Mutating a nanobody against a bacterial CYTH domain protein

The target is a bacterial CYTH domain-containing protein, and the sequence here may be just one domain of it. The site is made mostly of beta strands, with some loop and helix, and mixes hydrophobic side chains with charged ones. The binder is a 118-residue nanobody (VHH).

Target sequence: MKNIELKVKINSIRGIAGLLKKLHAKHRGVLKQIDTYYNDKEGRLKIREVNGKYFEKIFYKRPDKESSKISFYTVSKIKKPQLQKEKSFLKKALGEKVIVEKQRELWILKNTRVHLDRVKHLGNFLELETEVEKAGKNAEREHKEIIDQLNLSKYKPFAKSYSDMLMN

Starting nanobody: QVQLQESGGGLVQPGGSLRLSCAASGSVLLIDLIGWYRQVPGKERELVATIARSGIPLFADSARGRFTISRGNAKNTVYLQMNNLKPEDTAVYYCWSVIFLAEVEETWGQGTQVTVSS

Computed backbone of the complex, before any changes:
């Protein structure tokens, strides 16, 4: 079951956070995430670091046929002492393609996650993710109400990932 | 606070199938990843599969091709379907979740035994 999502570029995180507070949304915390993408034939290898405490290597493997929409994703967890060795090896072997560094502030409003992101070299973004499993038949209405309450219609929606934005 | 409750373990013959279930409760809107680890006695817990908030499944190499992971509709339940089971799949299987906030908050279930006898 797919959640209802929106991503927009915003001017001020503090301004939106002020609106969220007035709406009685709950501030749940901040995370730092660094995704380092490495060159391979198709650019499908990354290391993810979360809060300096959680590390994983994600390898995207597609079938030989280009028409397949199914991607095969593998993951292996990296222990902290091995992180720099893994990163140095991949940098030397493949080279770095792009680094996505973000700070995410999480707010909960009703059944919706509101992400306030500071993305290095890209600026500030807001993502909404309305949980269809929790909101049920009201999910689309809740999503639209939150867009209105946060005055998000004036911002341009983005479909691209932060990594795609950084690569132009 | 997240609570995880596993079910579906048991004894199965080689080549058989089992479906494990994990019911999540509490702060489930905060969960970033949920999935399964397994542990053979004397070894560390190893990742089997996870499913992200986007619904995309990720698999360890050992699980790829034989196992699938999915979410239940209208439930905070995650399923691990294990097919073509082998004696080396014998382990305690743990449901696991993580919340990425200021800290990394991991939660583990109690575990469910899977035994593949030959």
């Amino acid at each position: 079951m797919k959640n209802i999502e929106l991503k927009v570029k915003i001017n001020s995180i503090r301004g939106i956070a002020g609106l969220l507070k007035k709406l009685h949304a709950k501030h749940r915390g901040v995370l730092k995430q660094i995704d380092t993408y490495y060159n391979d034939k198709e650019g499908r290898l990354k290391i993810r670091e979360v809060n300096g405490k959680y590390f994983e290597k994600i390898f995207y493997k597609r079938p030989d046929k280009e028409s397949s929409k199914i991607s095969f994703y593998t993951v292996s967890k990296i222990k902290k002492p091995q992180l720099q060795k893994e990163k140095s090896f991949l940098k030397k072997a493949l080279g770095e393609k792009v680094i996505v560094e973000k700070q995410r502030e999480l707010w909960i409003l009703k059944n919706t996650r509101v992400h306030l992101d500071r993305v290095k070299h890209l600026g500030n973004f807001l993502e909404l993710e309305t949980e269809v499993e929790k909101a049920g038949k009201n999910a689309e209405r809740e999503h639209k109400e939150i867009i209105d309450q946060l005055n998000l219609s004036k911002y341009k929606p983005f479909a691209k990932s932060y990594s795609d934005m950084l690569m132009n | 606070q997240v609570q995880l409750q596993e079910s579906g373990g048991g004894l199965v013959q080689p080549g058989g199938s089992l479906r494990l279930s994990c019911a999540a409760s509490g702060s489930v809107l905060l969960i970033d990843l949920i999935g399964w680890y397994r542990q053979v006695p004397g070894k560390e817990r190893e990742l089997v599969a996870t499913i992200a908030r986007s619904g995309i499944p990720l698999f360890a190499d050992s699980a790829r091709g034989r196992f699938t992971i999915s979410r239940g509709n209208a439930k905070n339940t995650v399923y691990l379907q294990m097919n073509n089971l082998k004696p080396e799949d014998t382990a305690v299987y743990y449901c696991w979740s993580v919340i990425f906030l200021a800290e990394v908050e991991e939660t583990w279930g109690q575990g469910t035994q899977v035994t593949v006898s030959s």

Every structure and every effect on binding here comes from computation, and none has been measured. Numbering is sequential along each chain, with no antibody scheme. Each step is compared with the parent sequence, meaning the best design so far, and mutations are always in the nanobody.

Step 1, I56D/E103S, is predicted to diminish binding sharply. In the parent sequence, I56 in CDR2 rests against target Y73, and E103 in CDR3 forms a salt bridge with target K53. The variant has no reliable modelled pose. Putting a charge in a hydrophobic contact and removing an ion pair could both be costly, but their effects cannot be separated. Both mutations are dropped.

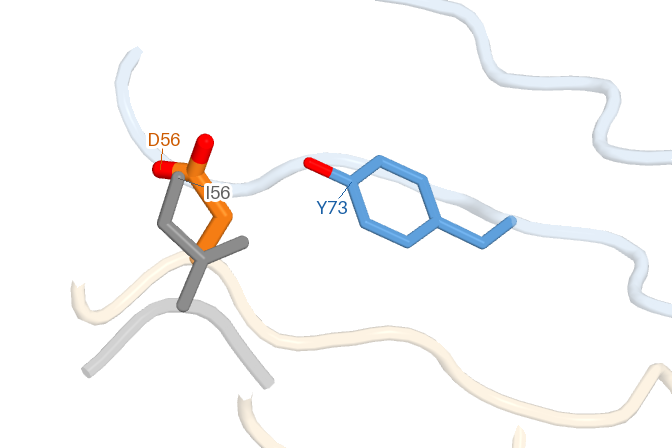
I56D beside target Y73, with the old side chain gray, the new one orange and target residues blue. Here and below, any dashes link polar atoms that lie close in one sampled model; a bond that most other predictions lack is treated as absent in the text.

Step 2 is L101F, and it is predicted to boost binding. The CDR3 leucine touches target R28, G29 and L106. Phenylalanine gives up R28 but spreads across G29, V30, L31, R104 and L106, and the backbone hydrogen bond to target N51 passes from residue 101 to nanobody F100. A broad, flat ring probably covers this largely nonpolar patch better. L101F enters the parent sequence.

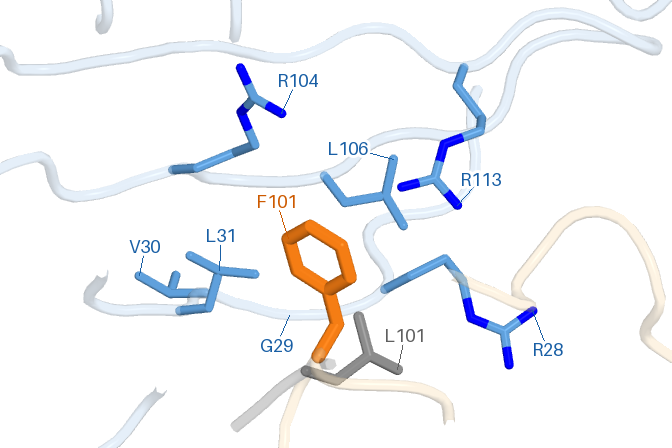
L101F with target R28, G29, V30, L31, R104, L106 and R113.

With R53L/E106W in step 3, predicted binding falls steeply. R53 in CDR2 pairs with target E129 and E131, despite lying near the like-charged R113, while E106 in CDR3 pairs with target K77. Hydrophobic replacements can make none of these salt bridges, which may be why no dependable pose emerges. Either mutation could be responsible, and neither is kept.

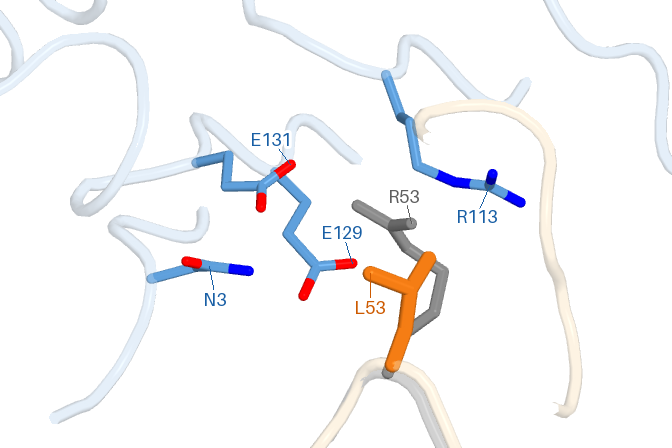
R53L with target N3, R113, E129 and E131.

Step 4 tries L58M, which is expected to boost binding. This CDR2 position touches target I58, Y73 and V75 both before and after, so the contacts do not explain the gain. Possibly the unbranched, flexible methionine settles more comfortably onto the same hydrophobic surface. It is carried forward alongside L101F.

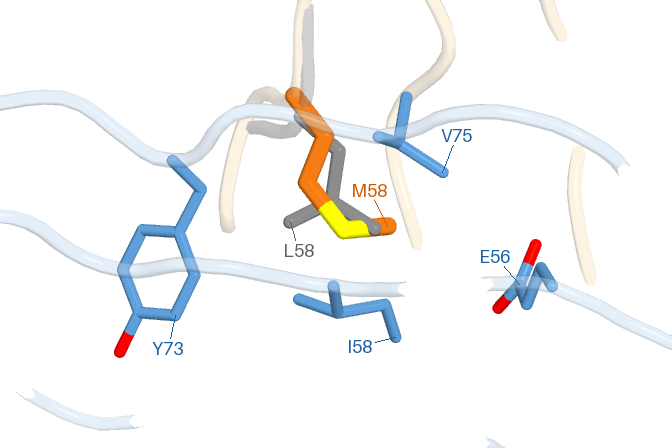
L58M with target E56, I58, Y73 and V75.

In step 5, I56M/V104E is predicted to diminish binding. Methionine preserves the contact with target Y73. In CDR3, however, V104 lies against target K53 and Y54, whereas glutamate finds no consistent partner, and the salt bridge from nanobody E103 to K53 disappears too. That makes V104E the likelier culprit, though it is not tested alone. The parent sequence stands.

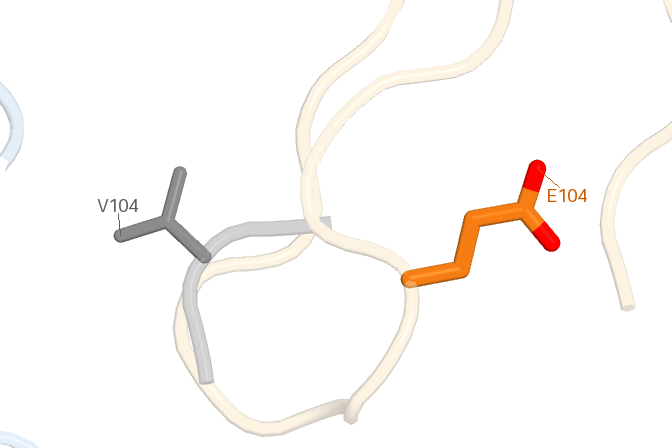
V104E, with the old binder laid onto the new pose and no target residue close enough to draw.

A large drop in predicted binding follows F100L in step 6. The CDR3 phenylalanine touches target L31, V50 and Y54. Leucine retains V50, Y54 and the backbone hydrogen bond to N51, but no longer reaches L31. That is a modest change for so large an effect, so how the side chain fits may matter more than which residues it touches. F100 stays.

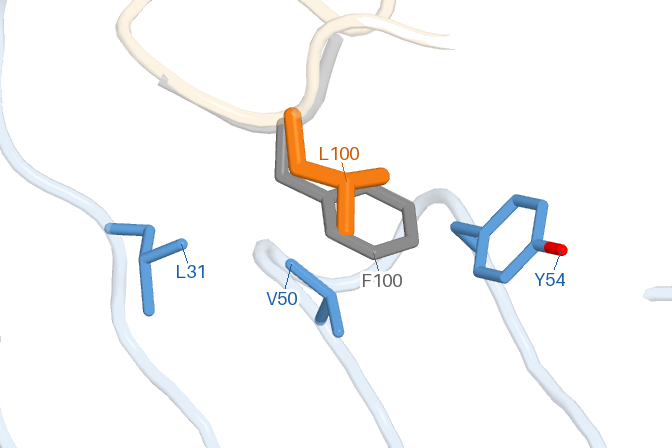
F100L with target L31, V50 and Y54.

Step 7, V104A, is also predicted to diminish binding. Alanine only grazes target K53 and Y54, where valine sits snugly, and nanobody F100 loses its backbone hydrogen bond to target N51. Together with step 5, this suggests that the position needs some nonpolar bulk, perhaps to steady CDR3 as well. Valine is retained.

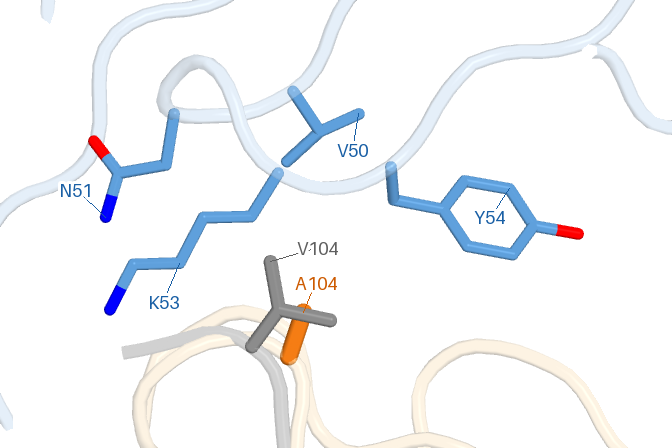
V104A with target V50, N51, K53 and Y54.

Step 8 makes R53F/F100M and leaves predicted binding about the same. F53 trades the salt bridges for packing against target R113, E129 and E131, and removes the clash of charges with R113. New backbone hydrogen bonds link F53 to target N3 and nanobody I31 to R113. M100 holds on to target V50, Y54 and N51 while losing L31, just as leucine does, so that loss alone is unlikely to explain step 6. The two mutations may each be neutral or may cancel out, and neither is adopted.

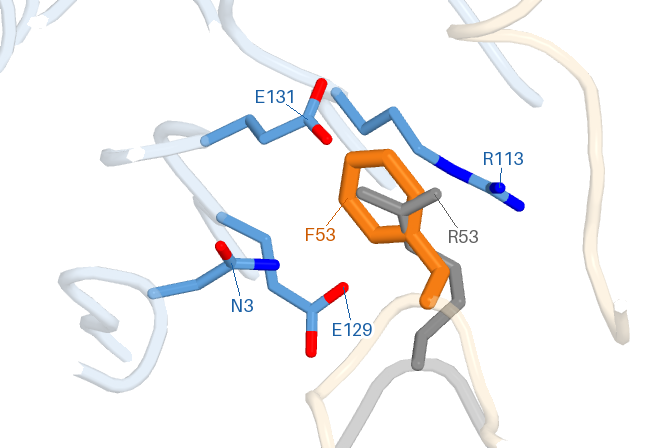
R53F with target N3, R113, E129 and E131.

R53H/F100I, in step 9, is predicted to diminish binding greatly, and the variant cannot be placed on the target with confidence. Histidine is shorter than arginine and usually uncharged, so it is a poor substitute beside target E129 and E131. Beta-branched isoleucine may fit badly where the ring meets target L31, V50 and Y54. The blame cannot be divided, and both are discarded.

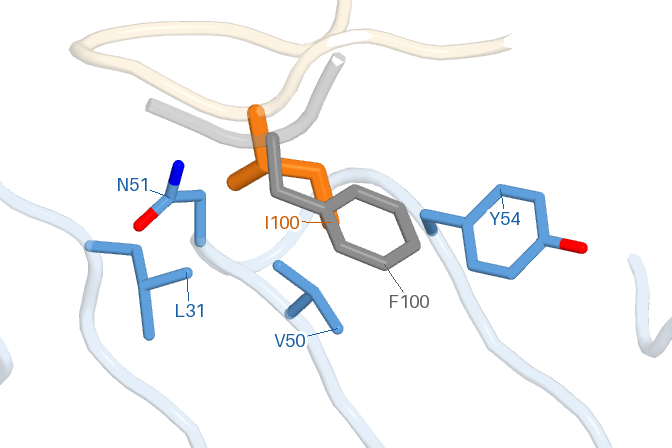
F100I, with the variant laid onto the earlier design's pose, near target L31, V50, N51 and Y54.

For step 10 the mutations are R53Y/F100Y, and predicted binding is again much weaker. Y53 replaces the salt bridges with a hydrogen bond to target E131, touches R113 and E129, and bonds to N3 through its backbone. Y100 keeps all of phenylalanine's partners, although nanobody F101 slips off target G29. These contacts hardly account for the size of the loss. An awkwardly placed hydroxyl at either position is one possibility. The parent sequence is unchanged.

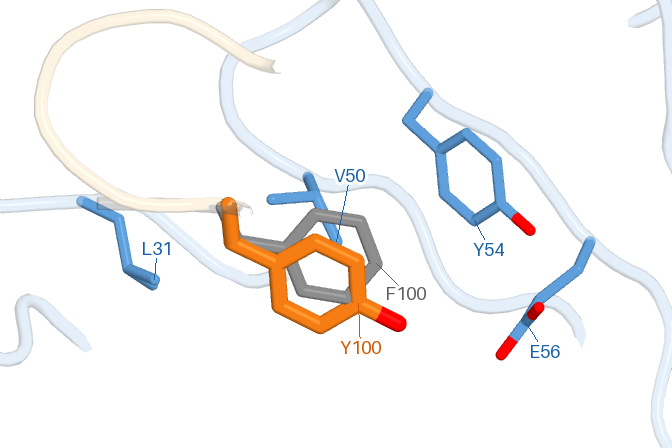
F100Y with target L31, V50, Y54 and E56.

Step 11, F101K/E103D, is expected to diminish binding severely and yields no trustworthy pose. Lysine brings a positive charge to the patch that F101 covers, around target V30, L31 and L106 and next to R104. Aspartate keeps the charge that pairs with target K53, on a shorter arm. F101K is chemically the harsher change and so the likelier cause. The pair is set aside.

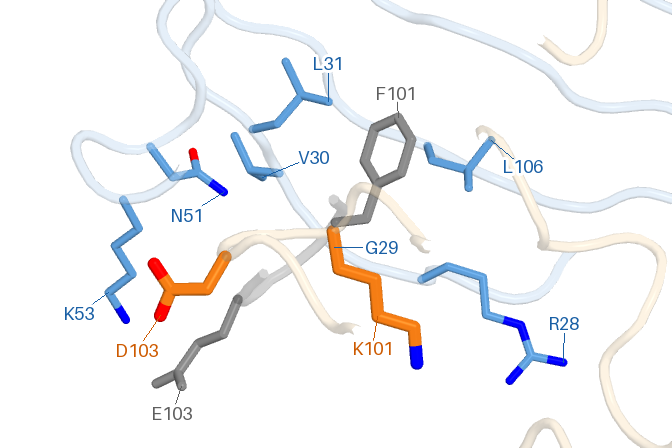
F101K/E103D, with the variant laid onto the earlier design's pose, near target R28, G29, V30, L31, N51, K53 and L106.

In step 12, L29N/L33Q is predicted to boost binding. Both are in CDR1. L29 lies against target I108, R113 and E131, while asparagine merely brushes R113 and K134, and nanobody L30 also leaves I108. Q33 exchanges leucine's contact with target Y54 for a hydrogen bond to E56, and framework K75 of the nanobody now reaches target E133. Polar side chains may suit these charged surroundings better, though neither mutation can be credited alone. Both join the parent sequence.

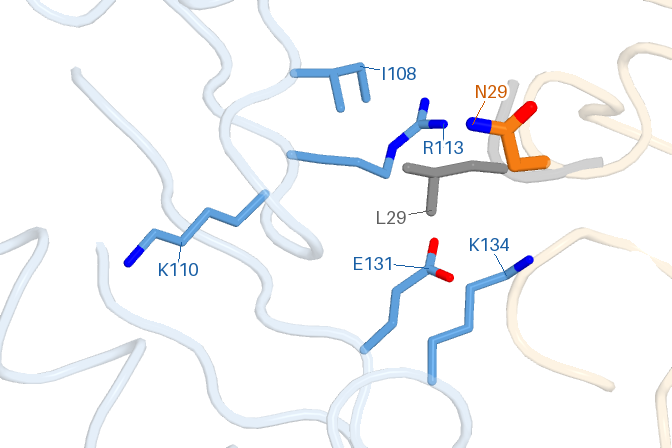
L29N with target I108, K110, R113, E131 and K134.

Predicted binding is diminished by F100L/A102Y in step 13. L100 has the same partners as F100 at this stage, target V50, Y54 and N51. Y102 keeps alanine's backbone hydrogen bond with target V30 but adds no side-chain contact. Nanobody V98 gains target Y54, and nanobody K75 loses target E133. The contacts explain little, but step 6 makes F100L the natural suspect. Neither mutation is carried forward.

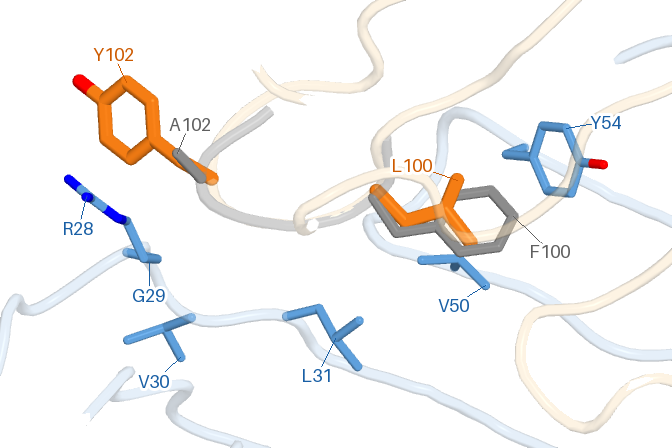
F100L/A102Y with target R28, G29, V30, L31, V50 and Y54.

Step 14 is F101D, which is predicted to diminish binding. Aspartate abandons target G29, V30, L31, R104 and L106 and touches R28 instead. The backbone bonding shifts as well: nanobody A102 lets go of target V30, and residues 101 and 102 take over from F100 at target N51. Nanobody L30 regains target I108. The likely cost is uncovering the nonpolar patch, in line with steps 2 and 11. F101 remains.

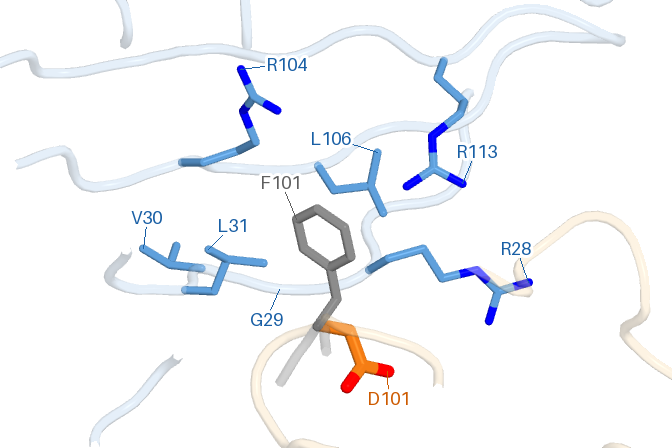
F101D with target R28, G29, V30, L31, R104, L106 and R113.

With F59H/E103D in step 15, the prediction is a boost in binding. Position 59 in CDR2 makes backbone hydrogen bonds with target Y73 and V75 with either side chain. By now E103 is only in faint contact with target N51 and K53, whereas D103 hydrogen bonds to N51 and forms a salt bridge with K53. Nanobody Q33 adds a hydrogen bond to target Y54 and V104 reaches N51, while the backbone bonds of F100 to N51 and A102 to target V30 are lost. The shorter acid plausibly drives the gain, although it is not isolated, and its presence here points further to F101K in step 11. Both mutations are kept.

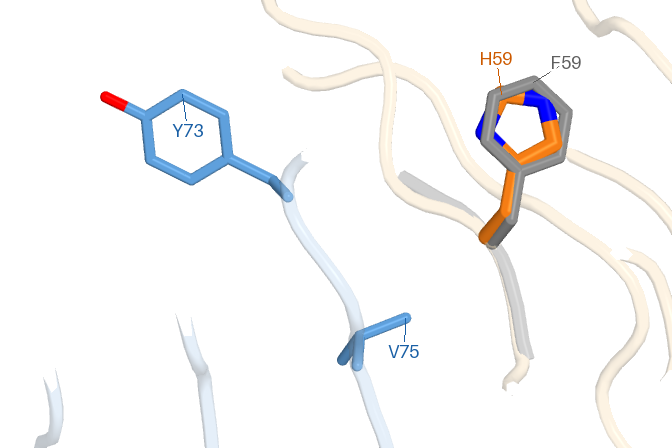
F59H with target Y73 and V75.

Step 16, D32E/F100R, is predicted to diminish binding heavily, leaving no credible pose. D32 in CDR1 has only a marginal contact with target R113 in this parent sequence, and glutamate preserves its charge. Arginine puts a long, charged side chain where F100 meets target V50 and Y54, which seems the more disruptive change. Both are dropped.

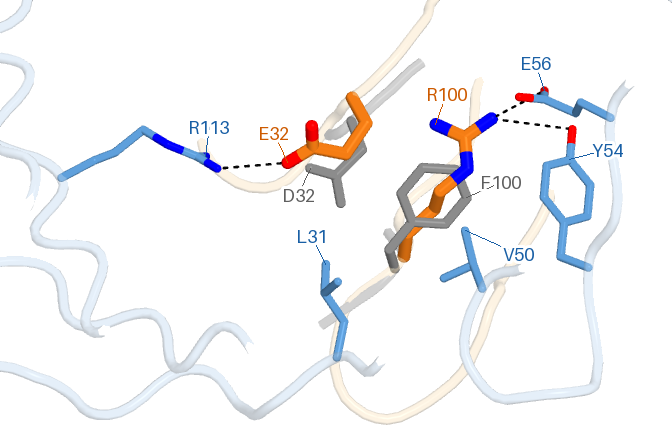
D32E/F100R with target L31, V50, Y54, E56 and R113.

In step 17, H59Y/W96V makes essentially no difference to predicted binding. Y59 keeps the backbone hydrogen bonds with target Y73 and V75. In CDR3, valine loses tryptophan's contact with target Y54, but nanobody V98 moves against that ring, perhaps compensating. Framework L47 also gains target K77, while V104 loses target K53. With no net benefit, the parent sequence stays.

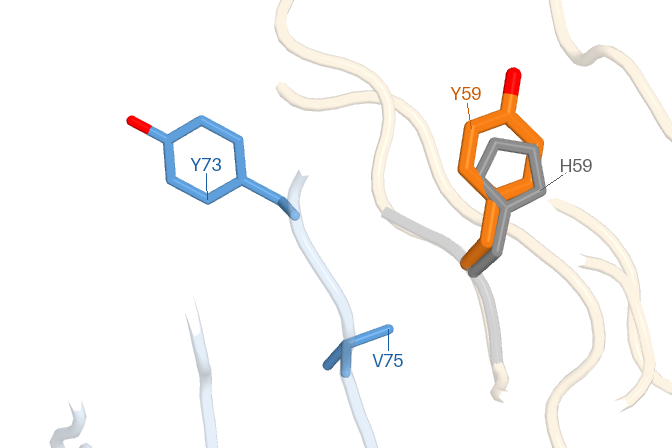
H59Y with target Y73 and V75.

The best design overall comes from step 15 and carries L29N/L33Q/L58M/F59H/L101F/E103D. Its modelled interface is confident, and it is predicted to bind far better than the starting nanobody.

Final sequence: QVQLQESGGGLVQPGGSLRLSCAASGSVNLIDQIGWYRQVPGKERELVATIARSGIPMHADSARGRFTISRGNAKNTVYLQMNNLKPEDTAVYYCWSVIFFADVEETWGQGTQVTVSS

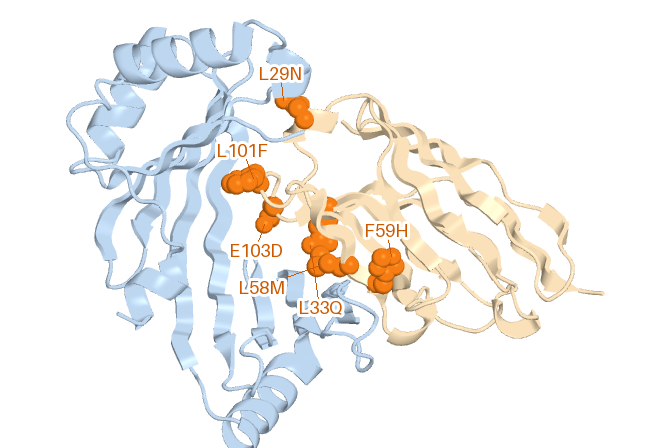
The final complex, with the target pale blue, the binder pale orange and side chains that differ from the start as orange spheres.

For this target, the predictions favor a hydrophobic core in CDR3: phenylalanine at 100 against target V50 and Y54, phenylalanine at 101 across target G29, V30, L31, R104 and L106, and valine at 104 beside target K53 and Y54. In CDR2, they favor methionine at 58 on target I58, Y73 and V75, with a nonpolar residue at 56 next to Y73. Position 59 binds through its backbone and appears to accept several rings.

Around that core, the predictions favor polar partners: aspartate at 103 for target N51 and K53, and glutamine at 33 for target Y54 and E56, together with asparagine at 29. Each of these arrives as half of a pair, so the individual credit is uncertain. Arginine at 53 is a sensible default beside target E131, though phenylalanine holds level when combined with M100.

The changes to avoid are charges at 100, 101 or 104, shrinking 104 to alanine, and assuming that a similar side chain can stand in for F100, where even leucine is predicted to weaken binding greatly.